# Design review: a nanobody against a Streptococcus protein

The target is a putative DNA binding protein from Streptococcus.

Target sequence: MYQVIKMYGDWEPWWFLDGWTDDIVAQKRFATFESAASYYEKEWQKGCRHYSCYDSHQDFLAAFWNQEDERWCEECNEYLQQYHSLLLLKDGKPLPRQWHRKSLIKKNSQTPPKSCQMKD

Starting nanobody: EVQLVESGGGLVQPGGSLTLSCAASGFTISSYSMAWYRQAPGKKRELVAYIPSTGRAEYMKSVKGRFTISRDNAKNSVYLQMNSLRAEDTAVYYCAAIRRRYREFYWGQGTLVTVSS

Predicted starting complex, target first:
Amino acid sequence: MYQVIKMYGDWEPWWFLDGWTDDIVAQKRFATFESAASYYEKEWQKGCRHYSCYDSHQDFLAAFWNQEDERWCEECNEYLQQYHSLLLLKDGKPLPRQWHRKSLIKKNSQTPPKSCQMKD
Amino acid sequence: EVQLVESGGGLVQPGGSLTLSCAASGFTISSYSMAWYRQAPGKKRELVAYIPSTGRAEYMKSVKGRFTISRDNAKNSVYLQMNSLRAEDTAVYYCAAIRRRYREFYWGQGTLVTVSS
Repeated sequence: MYQVIKMYGDWEPWWFLDGWTDDIVAQKRFATFESAASYYEKEWQKGCRHYSCYDSHQDFLAAFWNQEDERWCEECNEYLQQYHSLLLLKDGKPLPRQWHRKSLIKKNSQTPPKSCQMKD
Repeated sequence: EVQLVESGGGLVQPGGSLTLSCAASGFTISSYSMAWYRQAPGKKRELVAYIPSTGRAEYMKSVKGRFTISRDNAKNSVYLQMNSLRAEDTAVYYCAAIRRRYREFYWGQGTLVTVSS
């Protein structure tokens, strides 16, 4: 079972932080890799056109963002960059190496992710 | 009082190694995800390595295979072993303790790592 997942939150998708599934805003299931990959590429192309910043990896994990899209993080006393992320997973896991596509490698990210800071 | 105190930073030549340590006090790290961040001059702070309370560590792409994060819950400490250091690894390194469910995020004060010939 293949899943194409959209997330919105404080971190790029490849970290898989504790509780990352709370950031899922949409998902779609597919029986075959081909149908999932086709859907992923369609959404990926929309992301590349719509957002000014992106970082996309060959293993079907991508982050899209606009630099002005930030949220105030009360617990870390800092503004955090918000990411729109796109994932293709097999049975909830990243794809193994034989499924990777070099054509997905694309990056235009001059701003690193912001991090939280503790209050003084 | 919650504190994270980093140590082990210093000057090292390219290709060299350092071990960073982070000792926690005022809380126990066992239920926290632990992380190392770094901030190079003129750049924003970035996540380098992440180790959840249970499960696998994750790394930024440029350090994977060279850096290893580990935790010792009995000593209430977390470590970053840095091998094959490069000039671009020069930064202030910060330890962090994170529990997203409870909206908890604690930083250390940082330790400077300089990689220069």

All structures and binding outcomes described here come from computation, and none has been measured.

1. The first candidate combines P52T in CDR2 with Y59L in the same region (numbered sequentially along the chain). Binder P52 only grazes target D18, and binder Y59 only grazes target W15. Following these mutations, the complex is predicted to be more stable, and the candidate becomes the current lead. The pose shifts: T52 rests against D18, L59 stays marginal, and binder R56 gains contact with target F16 and hydrogen bonds to the W15 and F16 backbone. Those bonds may explain the gain, but neither mutation can be credited alone.

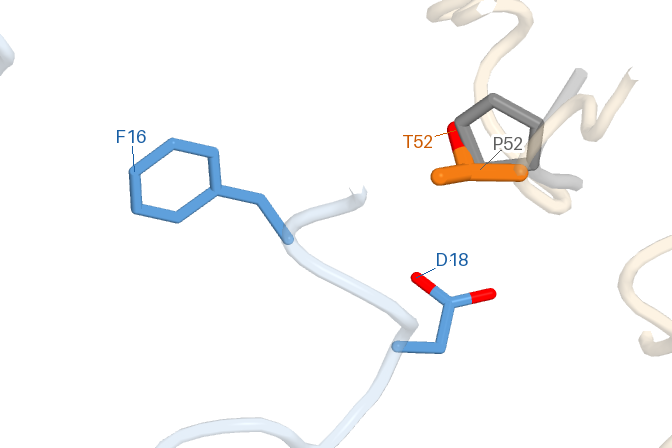
P52T near target F16 and D18, with the old side chain in gray, the new one in orange and target residues in blue. In every panel, a dashed line is a polar contact in that particular model; the description keeps to bonds found in a majority of the models.

2. Consider R103N with F105L, both in CDR3. Binder R103 forms a salt bridge with target E75 while lying near the like charge of target R71, and binder F105 lies against target E75 and C76. Relative to the current lead, predicted affinity is sharply lowered, and the pair is dropped. No reliable pose emerges. Losing a charge pair and an aromatic face together probably loosens the hold on this helical patch.

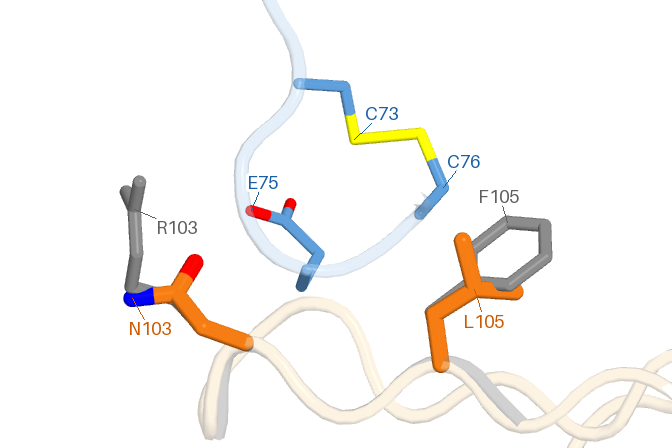
R103N and F105L laid onto the earlier design's pose, beside target C73, E75 and C76.

3. T52K in CDR2 is paired with R100K in CDR3. Binder T52 touches target D18, while binder R100 lies against target W11 and L17 and forms a salt bridge with D23. The pair appears highly detrimental to predicted binding and is set aside. The nanobody cannot be placed with confidence. Lysine keeps the charge at 100 but lacks arginine's flat, multi-donor tip, and it may be too long for 52; either could be responsible.

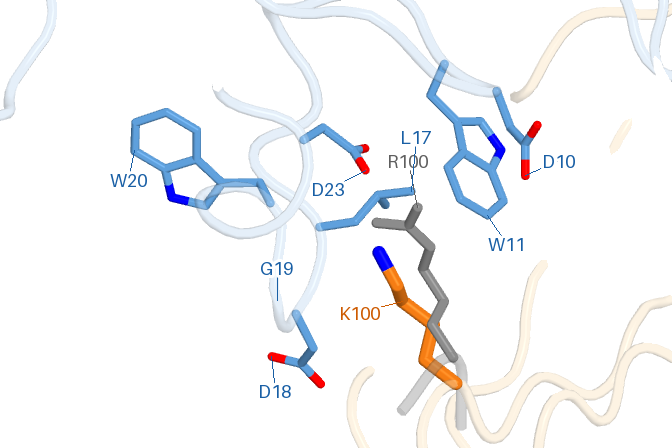
R100K among target W11, L17, G19 and D23.

4. This candidate carries S33N in CDR1 and E58F in CDR2. Binder S33 hydrogen-bonds to target D18, and binder E58 leans on target W15. In this variant, the modelled bond with the target is far weaker than in the current lead, which stays. The pose is uncertain, so new contacts cannot be read. Both side chains grow, making crowding at either site plausible.

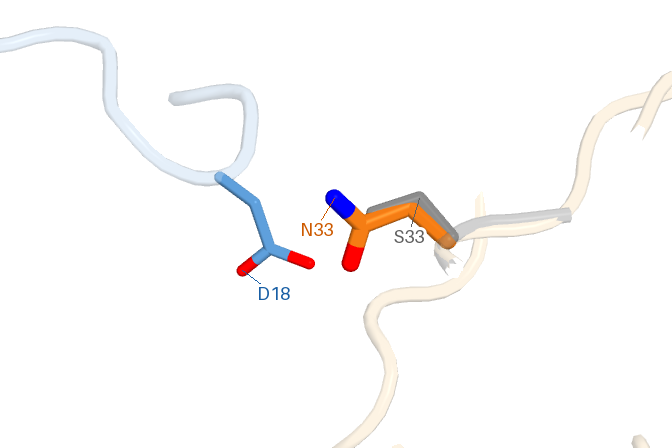
S33N superimposed on the earlier design's pose, with target D18.

5. Y50F removes a hydroxyl from CDR2. Binder Y50 sits against target W15 and L17 and hydrogen-bonds to the backbone of D18. Relative to the current lead, the mutation is predicted to make the nanobody a much poorer binder, and it is not kept. F50 retains both nonpolar contacts but loses the hydrogen bond. Binder I98 gains contact with target W11, and binder R100 bonds to the target G19 backbone, without making up the loss. The likely cost is a backbone group on the target loop left without its polar partner.

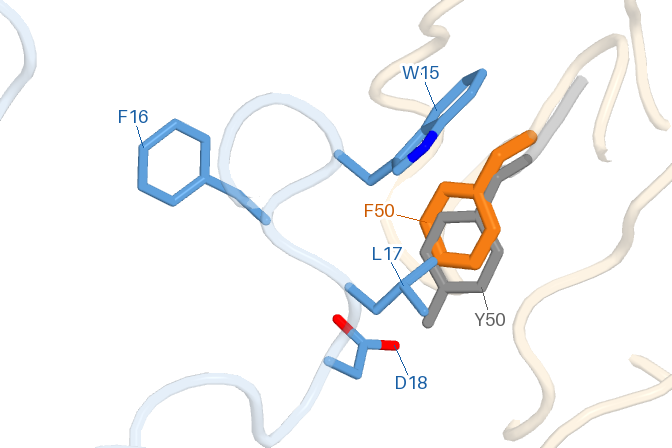
Y50F beside target W15, F16, L17 and D18.

6. S53R changes a CDR2 serine whose backbone hydrogen-bonds to target D18. Following the mutation, the complex is computed to be about equally stable, so the current lead is unchanged. R53 forms a salt bridge with D18. The cost of ordering and desolvating a long side chain may cancel what the charge pair offers.

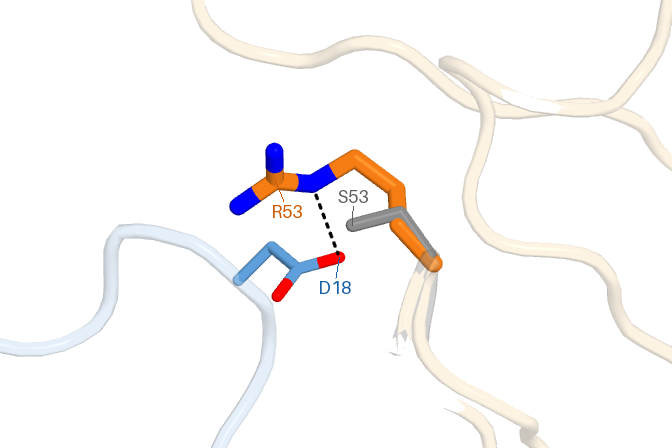
S53R next to target D18.

7. Consider R56Y in CDR2 with F105H in CDR3. Binder R56 touches target F16 and bonds to the backbone of W15 and F16, while binder F105 covers target E75 and C76. Expected affinity falls far below that of the current lead, and neither mutation is retained. There is no dependable pose to inspect. Tyrosine may fail to reproduce arginine's bonds, and histidine is smaller and more polar than phenylalanine, but the effects cannot be separated.

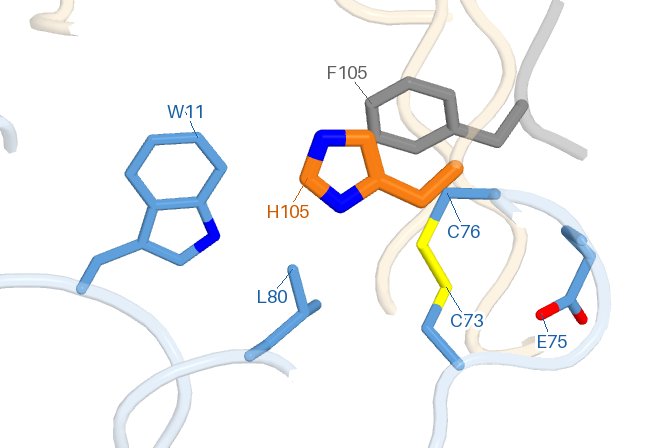
F105H with target W11, C73, E75, C76 and L80.

8. S53Y puts an aromatic ring at the CDR2 position whose backbone bonds to target D18. The mutation appears detrimental to modelled binding and is discarded. Y53 lies against D18, and the hydrogen bond is no longer seen. A bulky ring is probably a poor substitute for a polar contact with a carboxylate.

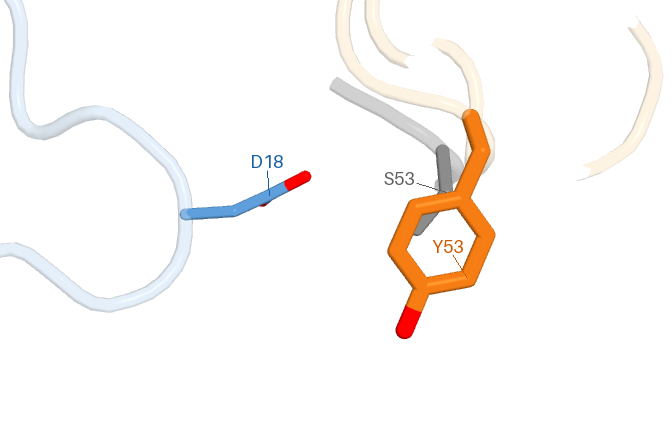
S53Y next to target D18.

9. E58D shortens the CDR2 side chain that touches target W15. It comes with R100I, which replaces the CDR3 arginine that contacts target W11 and L17 and pairs with D23. In this variant, the predicted association is far weaker than in the current lead, which stands. No trustworthy pose results. Isoleucine cannot form the salt bridge and aspartate offers less surface to tryptophan, so both may contribute.

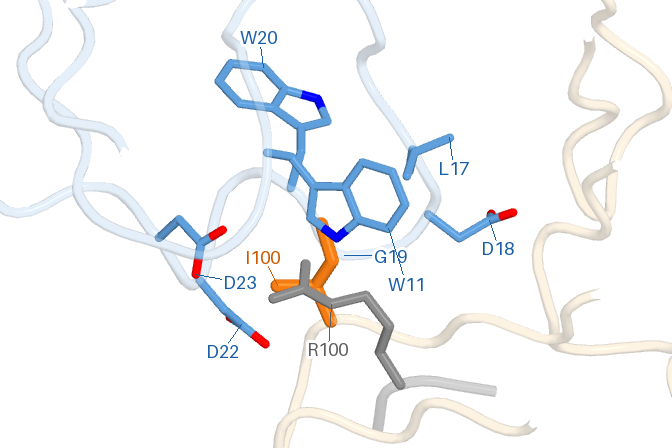
R100I among target W11, L17, D22 and D23.

10. Y50F now comes with E58W. Both original CDR2 residues touch target W15, and binder Y50 also contacts target L17 and bonds to the D18 backbone. The pair makes the nanobody a far poorer binder in the prediction and is rejected. Its placement is unresolved. Since Y50F alone is already very costly, this says little about tryptophan at 58.

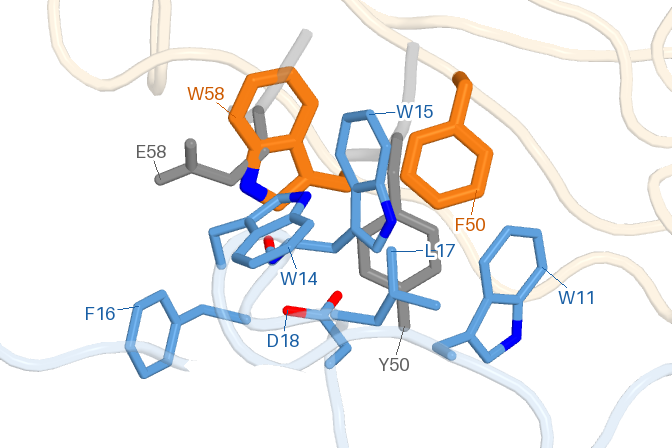
Y50F and E58W with target W11, W15, L17 and D18.

11. S33H replaces the CDR1 serine bonded to target D18, and F105Y adds a hydroxyl to the CDR3 ring against target E75 and C76. Following these mutations, the modelled complex is much less stable, and the current lead holds. The contacts cannot be assigned reliably. Histidine may be too large beside D18, or the added hydroxyl may fit poorly against the helix.

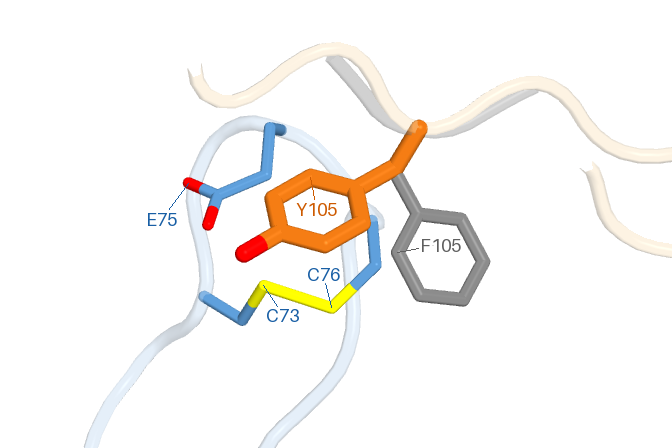
F105Y laid onto the earlier design's pose, near target C73, E75 and C76.

12. Consider T52S, which removes a methyl group from the CDR2 threonine resting against target D18. Relative to the current lead, predicted affinity is raised, and S52 is carried forward alongside L59. Serine makes only glancing contact with D18, so the contacts do not explain the gain. A smaller side chain may simply leave the aspartate more room.

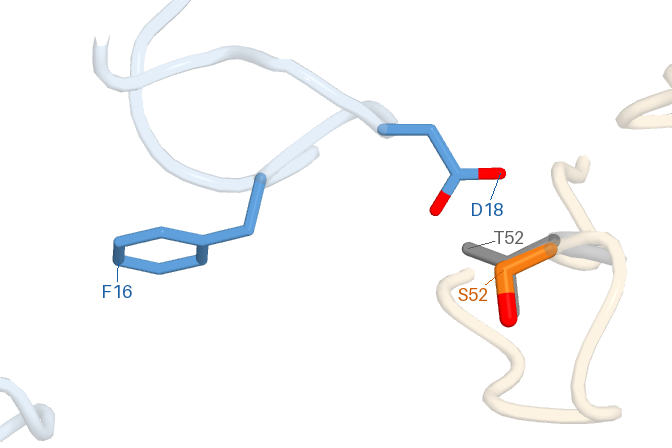
T52S near target F16 and D18.

13. S33K places a long, positive side chain in CDR1, where serine hydrogen-bonds to target D18. It appears severely detrimental to computed binding and is not adopted. No convincing pose is found, although lysine could in principle pair with aspartate. This single mutation suggests that small size and hydrogen-bond geometry matter more here than opposite charge.

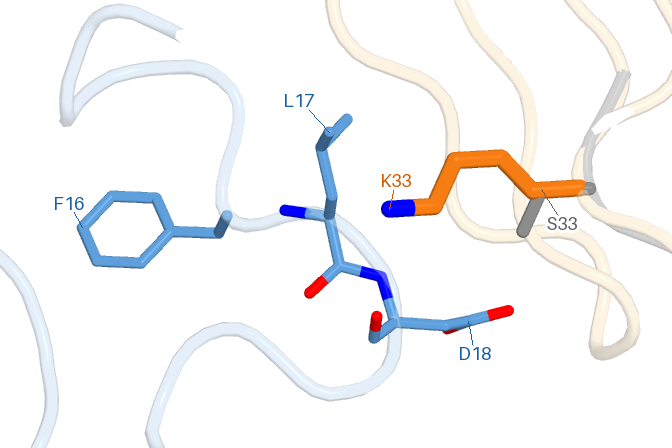
S33K superimposed on the earlier design's pose, with target F16, L17 and D18.

14. R56L replaces the CDR2 arginine that touches target F16 and bonds to the W15 and F16 backbone. In this variant, the bond with the target is predicted to be weaker than in the current lead, so arginine stays. L56 makes no lasting contact with the target. Its side chain cannot donate hydrogen bonds and is probably too short to reach F16.

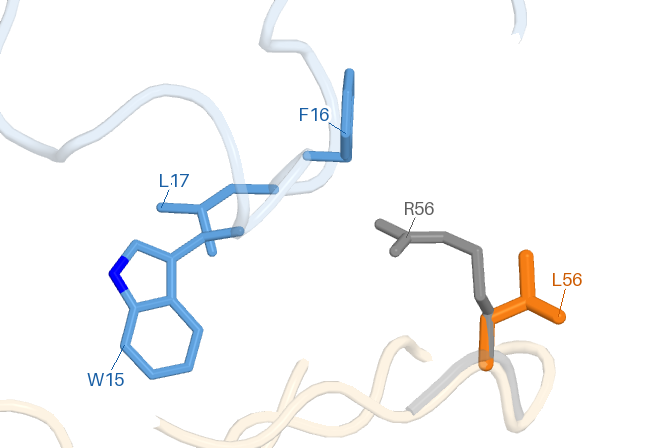
R56L with target W15, F16 and L17.

15. E58N in CDR2 is combined with F105Y in CDR3. Binder E58 contacts target W15, and binder F105 contacts target E75 and C76. Relative to the current lead, the pair is expected to make a much poorer binder, and it is dropped. The pose is too uncertain to interpret. F105Y also occurs in candidate 11, which casts suspicion on it, but it has not been tested alone.

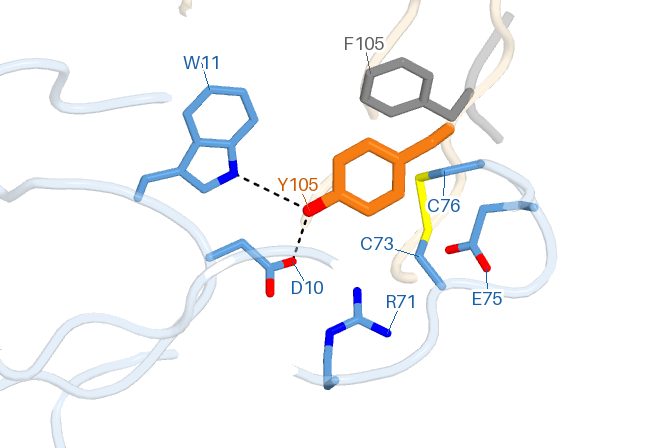
F105Y among target W11, R71, E75 and C76.

16. Y50T puts a short, hydroxyl-bearing residue in place of the CDR2 tyrosine that touches target W15 and L17 and bonds to the D18 backbone. Following the mutation, the complex is predicted to be more stable, and this becomes the current lead. T50 keeps both nonpolar contacts and bonds to the W15 backbone. Binder S33 now reaches target L17 and bonds to the D18 backbone, binder I98 meets target W11, and binder R56 loses its bonds to the target backbone. Threonine probably lets the target loop settle differently while, unlike phenylalanine, still offering it a polar partner.

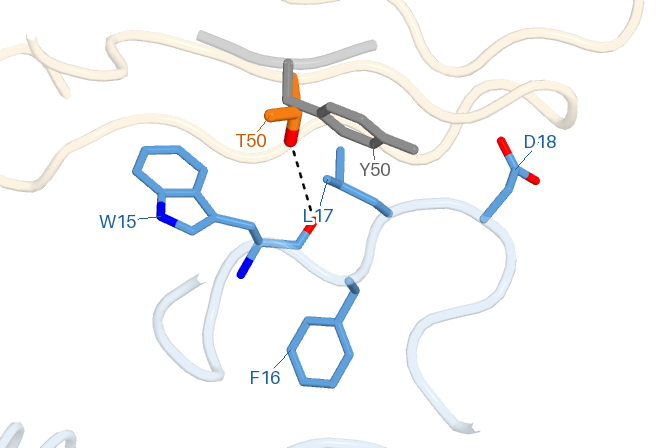
Y50T beside target W15, F16, L17 and D18.

17. Consider T50Q, which lengthens the CDR2 residue that touches target W15 and L17 and bonds to the W15 backbone. Predicted affinity is greatly lowered, and threonine is retained. Q50 keeps the hydrogen bond and the L17 contact but no longer nestles against W15. Binder S33 also loses its L17 contact and its bond to the D18 backbone. A hydrogen bond from position 50 thus seems insufficient if the side chain disturbs the neighboring fit.

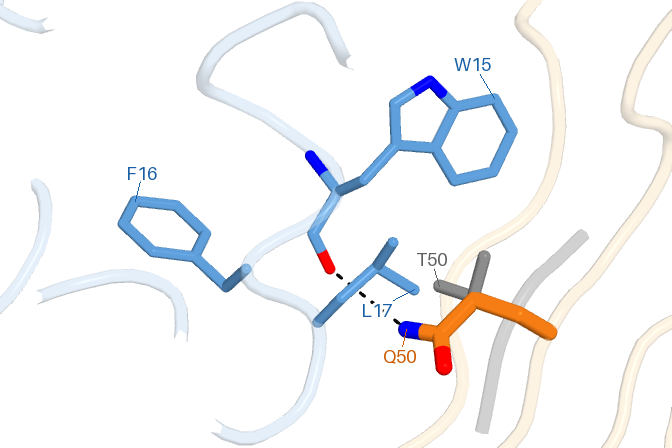
T50Q with target W15, F16 and L17.

The best design overall is candidate 16, which carries Y50T, P52S and Y59L relative to the start. It is predicted to bind far better than the starting nanobody, and its interface is modelled with confidence.

Final sequence: EVQLVESGGGLVQPGGSLTLSCAASGFTISSYSMAWYRQAPGKKRELVATISSTGRAELMKSVKGRFTISRDNAKNSVYLQMNSLRAEDTAVYYCAAIRRRYREFYWGQGTLVTVSS

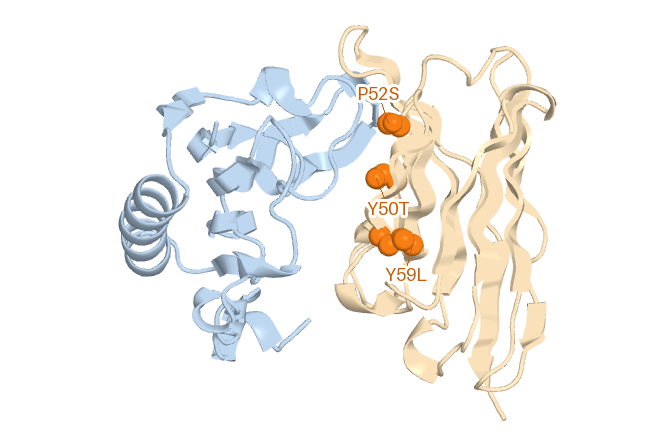
The whole final complex, with the target in pale blue, the binder in pale orange and the side chains that differ from the start as orange spheres.

The predictions favor a binder that meets the target's W15 to D18 loop with both nonpolar contact and hydrogen bonds to its backbone. Small hydroxyl-bearing residues do best here: threonine at binder position 50 and serine at 33, 52 and 53, although arginine is tolerated at 53. A partner for the target D18 backbone seems especially valuable, since both unfavorable single mutations at 50 lose that bond. Binder position 56 prefers arginine, which reaches target F16, over leucine.

Around this core, the favored design keeps binder R100 against target W11, G19 and D23, binder F105 against target E75 and C76, and binder E58 against target W15 and F16. These positions change only in pairs of mutations, so their individual needs are less certain. The framework also contributes modelled but untested contacts: binder L47 and M60 touch target W15, binder Y37 and W107 hydrogen-bond to target W11 and C76, and binder K44 and R45 pair with target E70 and E78, respectively.

The predictions argue against lysine at binder position 33, tyrosine at 53, and phenylalanine or glutamine at 50. Adding positive charge near target D18 brings no predicted gain in any candidate that tries it, so compact polar side chains are the better-supported choice there.